Scientist: What is the target, and how does the starting design sit on it?

The target, a DUF2750 domain-containing protein from Rubritalea: MTPAQREHVTSLTAAERHFHFIDKVVEHQAVWTLKKGEELLLFRDDNGKMSIPVWPHPDYAQVIAPSTWRNASVMRIDLDSFLNRTLPSCVKDDVHFLVFPVSDKKGNVVAAKDLQQELSDALENAKNKKPRTLDDLPTLPDDFIAQL

The starting design, a 77-residue minibinder: GESLAERFKRAVKQKSKEDIRKVIYEIAEKIEEDPSALNELEKQIIDPKEKKIFRAFLRIARAFYYGLPINFYDYLQ

Predicted structure:
Amino acid sequence: MTPAQREHVTSLTAAERHFHFIDKVVEHQAVWTLKKGEELLLFRDDNGKMSIPVWPHPDYAQVIAPSTWRNASVMRIDLDSFLNRTLPSCVKDDVHFLVFPVSDKKGNVVAAKDLQQELSDALENAKNKKPRTLDDLPTLPDDFIAQL
Amino acid sequence: GESLAERFKRAVKQKSKEDIRKVIYEIAEKIEEDPSALNELEKQIIDPKEKKIFRAFLRIARAFYYGLPINFYDYLQ
């Protein structure tokens, strides 16, 4: 990953980073998160929900973890294990995910059940993936055009 | 020929749906390949109304490029 690519991705909104996370996790078949010792790092968010931070690449986690989650180390979870072991346990315990934080603890917070569904859907869609073309761009609404 | 900035201005002036779609698609192609070119293009747009429209097209192009839901009405705010 080049410095320019990293800078561009980190300038995205939380929603844009969320979809980038889904796309890259499916592409690379891996999720990156944090651990303390041999245990997955959990933290309590501002709403009192237990949450796990996740990234689509270890570089992003390595940048933010020293300042935000001291004494944690970056951990790779293969996607099969994430889907079949991590996510089911998190659904049972009502654990949420903080998706792709790039500064402080800011990002989309998603329930484990919703993330499970998103990744399952994305894996199914990846079987039929095509390069995007002009025809894939949605039709522009007439009233959007009128407001220009 | 005609630069992307010139195509943008013409498509908006004419309110040509197809030309606007083509401009948005060209912006999307540059998001990963040449993001600094998009910043320079925005600087070339002096008119405040046109600049607001360009930013809306950029948000649509980013949503398209990243596979996000596209909310056309929020982008013109």

Colleague: All structures and outcomes here are computed, not measured. The binder's second, fourth and fifth helices hold the target's tail, R132 to L148, with hydrophobic side chains and hydrogen bonds. Binder I31, Y66 and L68 reach the target's N-terminal helices.

Scientist: The first trial swaps binder N to V at position 39 and Y to L at 73. Better or worse?

Colleague: Better, in prediction, so both carry forward. Binder L73 keeps tyrosine's contact with target D143 and adds F144, a suitable hydrophobic partner. Position 39 makes no steady contact either way, but neither swap is isolated.

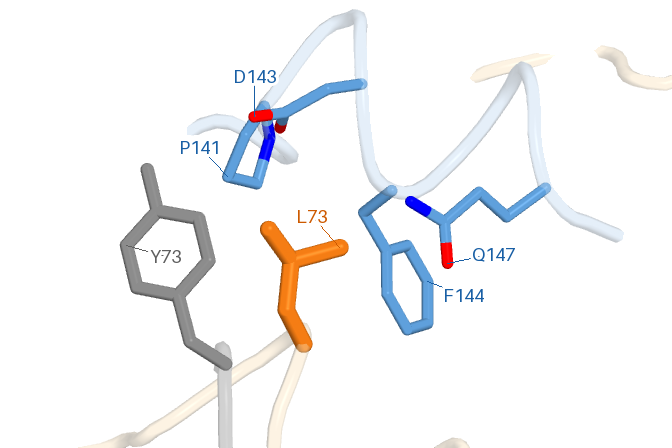
Y to L at 73 near target D143 and F144, with old side chains gray, new ones orange and target residues blue. Here and below, any dashes link polar atoms that lie close in one sampled model; some don't hold up in repeat predictions, and the text doesn't count them.

Scientist: Are K to Y at 22, I to L at 53, I to F at 60 and Y to N at 66 worth keeping?

Colleague: No, predicted binding declines, with no reliable pose. Binder Y66 lay against target L12, E16, F19 and H20, a surface the smaller asparagine may not cover.

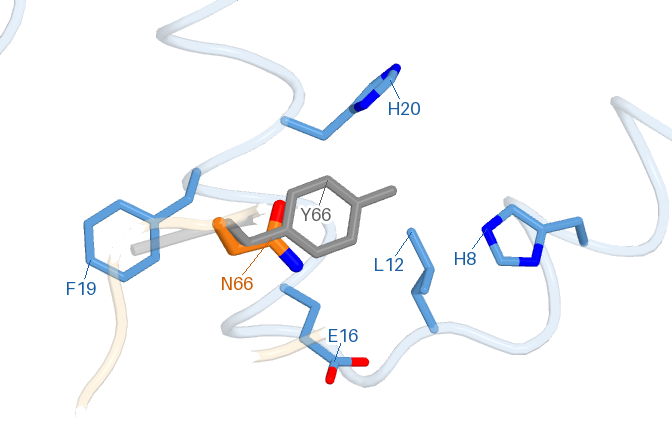
Y to N at 66, overlaid on the earlier pose, near target L12, E16, F19 and H20.

Scientist: What happens with I to L at 20, R to E at 21, F to L at 64 and L to P at 68?

Colleague: Binding probably deteriorates, and the modelled placement is uncertain. Binder R21 hydrogen-bonded to the backbone of target L134 and L137. Glutamate cannot donate those bonds, though the other swaps also alter contacting residues.

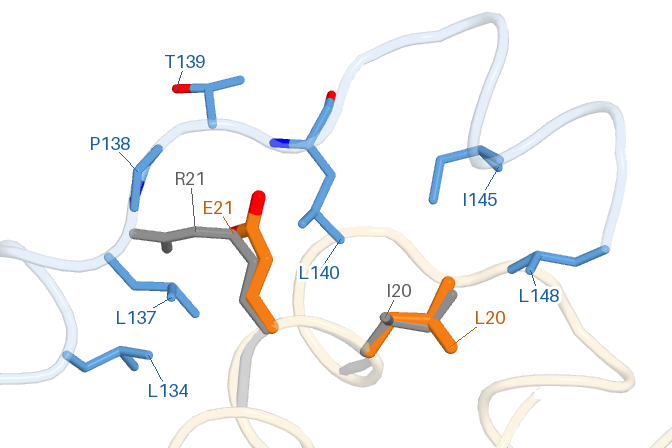
R to E at 21 and I to L at 20, overlaid on the earlier pose, near target L134, L137 and L140.

Scientist: Do R to Q at 21 and R to K at 62 help, or are they a liability?

Colleague: A predicted liability, leaving no dependable pose. Glutamine may be too short for those backbone bonds. Binder R62 formed a salt bridge with target E16, and lysine keeps the charge but not the geometry.

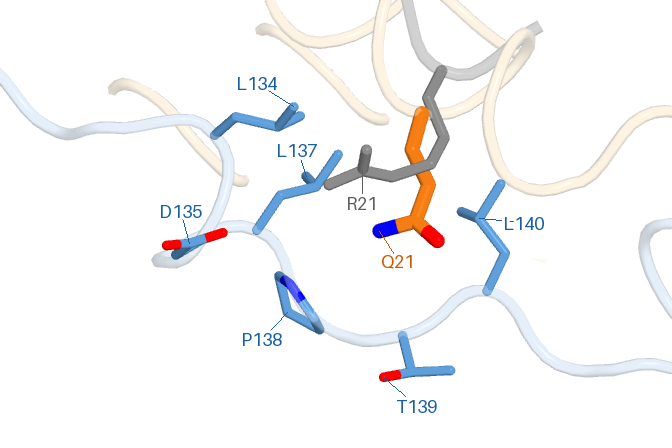
R to Q at 21 near target L134 and L137.

Scientist: How would I to V at 31 change the interaction?

Colleague: It likely wouldn't, so it isn't kept. The shorter valine only grazes target H8, suggesting isoleucine's packing there contributes little.

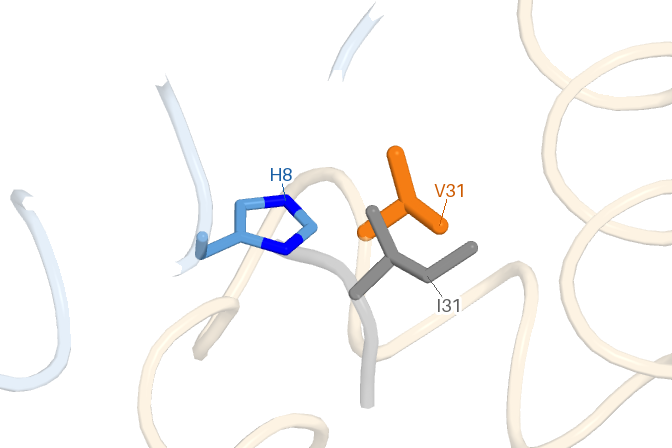
I to V at 31 near target H8.

Scientist: How's binding affected by R to Y at 21, I to L at 24, I to W at 53 and L to F at 76?

Colleague: Very negatively, in prediction, with no trustworthy pose. Binder R21 is lost again, and larger rings at 53 and 76 may crowd target L148.

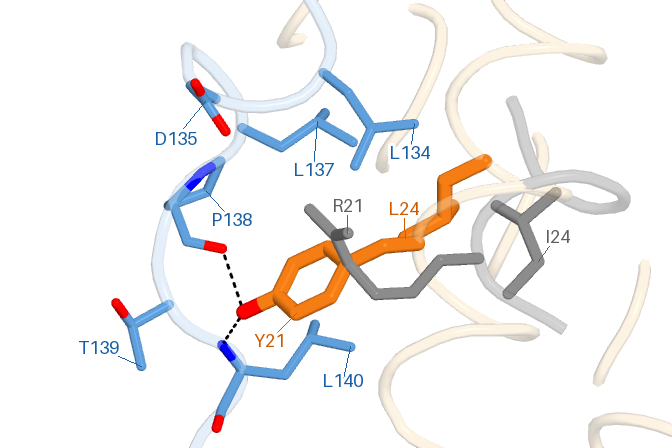
R to Y at 21 and I to L at 24 near target L134, L137 and L140.

Scientist: Would Y to F at 25, I to V at 31, S to A at 36 and Y to K at 65 bind better or worse?

Colleague: Better, as modelled, making this the running best. Binder positions 25 and 65 lose hydrogen bonds to target R132, but F25 packs along target R132 to L134. Binder V31 and E32 gain hydrogen bonds to the N-terminal helices. No single swap can take credit.

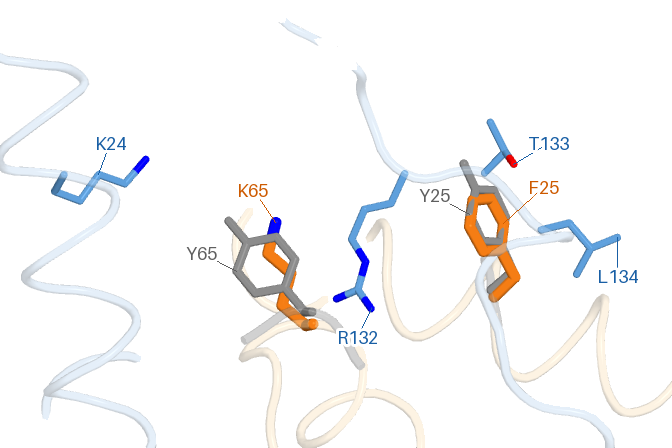
Y to F at 25 and Y to K at 65 near target R132, T133 and L134.

Scientist: Are I to M at 24, P to A at 35, F to Y at 72 and L to N at 73 worth adopting?

Colleague: No, predicted binding falls sharply and the pose is unresolved. Binder F72 and L73 both touched target F144, and added polarity may suit that greasy surface poorly.

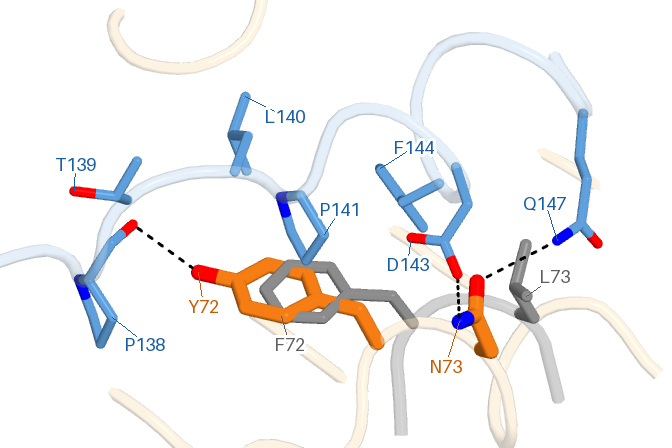
F to Y at 72 and L to N at 73 near target L140, P141 and F144.

Scientist: What happens with K to R at 17, E to G at 32, E to D at 33 and A to E at 37?

Colleague: Binding probably deteriorates. Binder R17 keeps lysine's bonds to target L140 and D142 but loses its packing against D142 and I145. Binder G32 loses hydrogen bonds to target Q5 and H20. Either could matter.

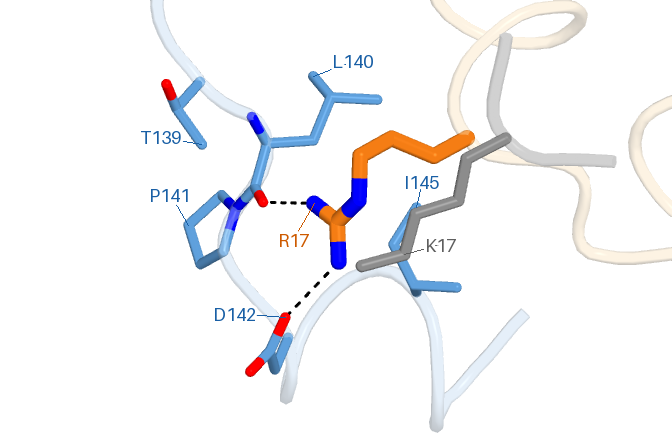
K to R at 17 near target L140, D142 and I145.

Scientist: Do K to L at 15, K to M at 22, E to T at 33 and F to W at 72 improve binding?

Colleague: They're a large predicted liability, without a credible pose. Leucine cannot replace binder K15's hydrogen bond to target L148's backbone, and tryptophan may overfill the space among target L140, P141 and F144.

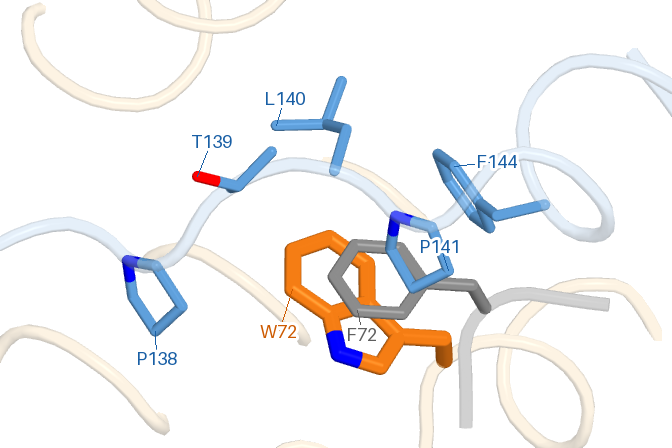
F to W at 72 near target L140, P141 and F144.

Scientist: How would K to F at 17 change the interaction?

Colleague: It is predicted to weaken it greatly, leaving the placement uncertain. Phenylalanine can form neither the salt bridge to target D142 nor the hydrogen bond to L140's backbone. This lone swap suggests those links matter.

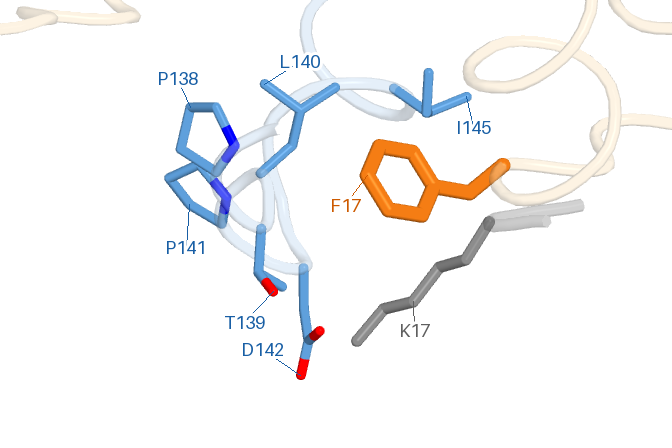
K to F at 17 near target L140 and D142.

Scientist: How's binding affected by K to I at 15, I to W at 20, R to S at 21 and L to H at 68?

Colleague: Very negatively, as computed, and no convincing pose emerges. Binder K15 and R21, both bonded to the tail's backbone, disappear, while tryptophan may crowd target L140.

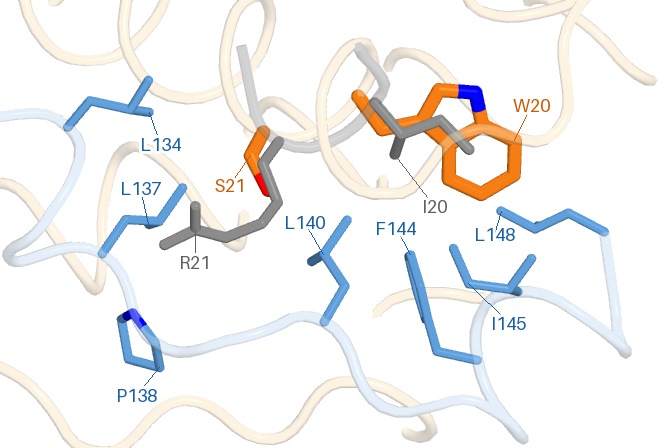
R to S at 21 and I to W at 20 near target L134, L137 and L140.

Scientist: Would P to G at 35 bind better or worse than the running best?

Colleague: Far better, in prediction, so it carries forward. Glycine gives up proline's packing against target A4, Q5 and H8, while binder E33 gains a salt bridge to target K24. Perhaps a more flexible backbone lets this region settle differently.

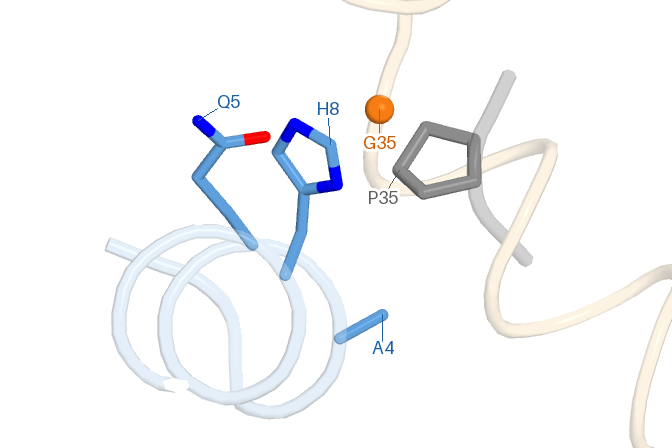
P to G at 35 near target A4, Q5 and H8.

Scientist: Are K to L at 30, E to G at 32, F to L at 57 and L to M at 73 worth keeping?

Colleague: No, predicted binding declines steeply. Binder M73 adds contact with target Q147, but L57 no longer reaches target L148, and binder E33's salt bridge disappears. Those losses may outweigh the gain.

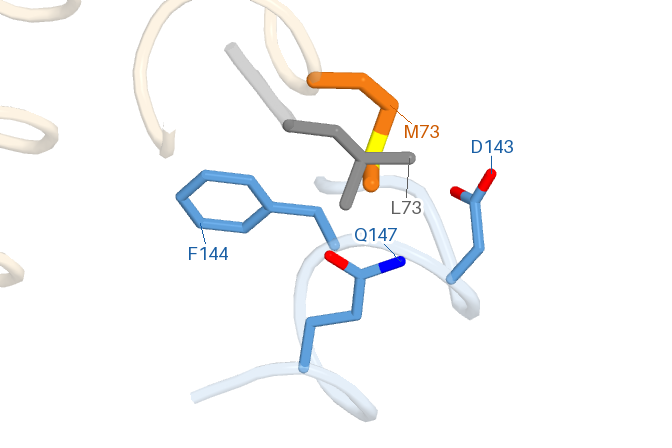
L to M at 73 near target D143, F144 and Q147.

Scientist: What happens with R to Q at 62?

Colleague: Binding probably deteriorates severely. Arginine paired with target E16, hydrogen-bonded to S11's backbone and lay against L12. Shorter, neutral glutamine trades all that for contact with target F19.

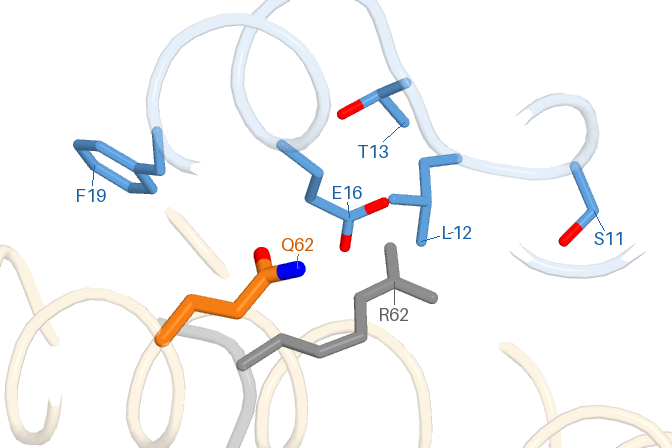
R to Q at 62 near target S11, L12, E16 and F19.

Scientist: Do F to Y at 25, G to P at 35, K to Y at 65 and L to F at 73 help?

Colleague: They're a large predicted liability, although the hydrogen bonds to target R132 return and binder F73 reaches target Q147. Restoring proline undoes a swap favored on its own, making it a plausible cause.

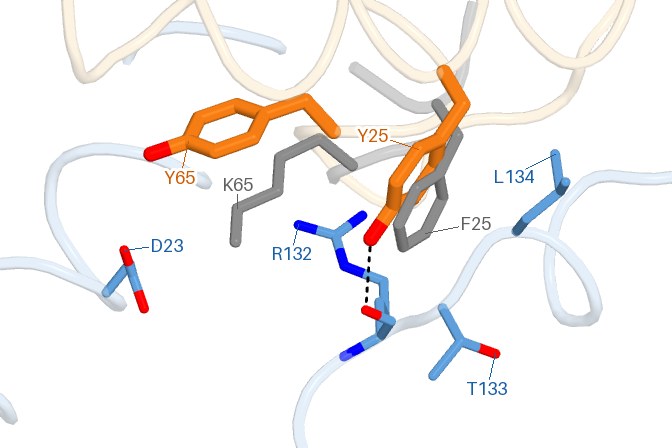
F to Y at 25 and K to Y at 65 near target R132, T133 and L134.

Scientist: Which design comes out best?

Colleague: The one carrying F25, V31, G35, A36, V39, K65 and L73, predicted to bind far better than the start.

Its sequence: GESLAERFKRAVKQKSKEDIRKVIFEIAEKVEEDGAALVELEKQIIDPKEKKIFRAFLRIARAFKYGLPINFLDYLQ

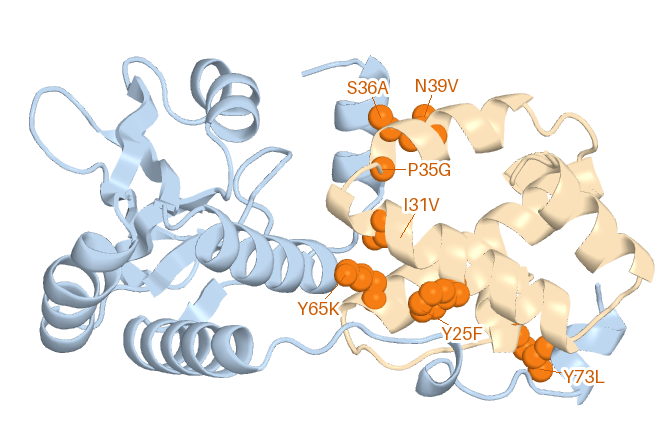
The final complex, target pale blue and binder pale orange, with changed side chains as orange spheres.

Scientist: So what does this target want from a binder?

Colleague: The predictions favor long, positive side chains: binder K17 at target D142, R62 at target E16, and R21 along the tail's backbone. They favor hydrophobic binder residues I20, I24, F57, F64, F72, L73 and L76 around target L137, L140, F144 and L148, aromatic Y66 against the N-terminal region, and glycine at 35.

The clearest things to avoid are losing the charge at 17 or 62 and keeping proline at 35. Replacing R21, or adding bulk or polarity against the tail's hydrophobic residues, also looks unfavorable, though that evidence comes from combined swaps.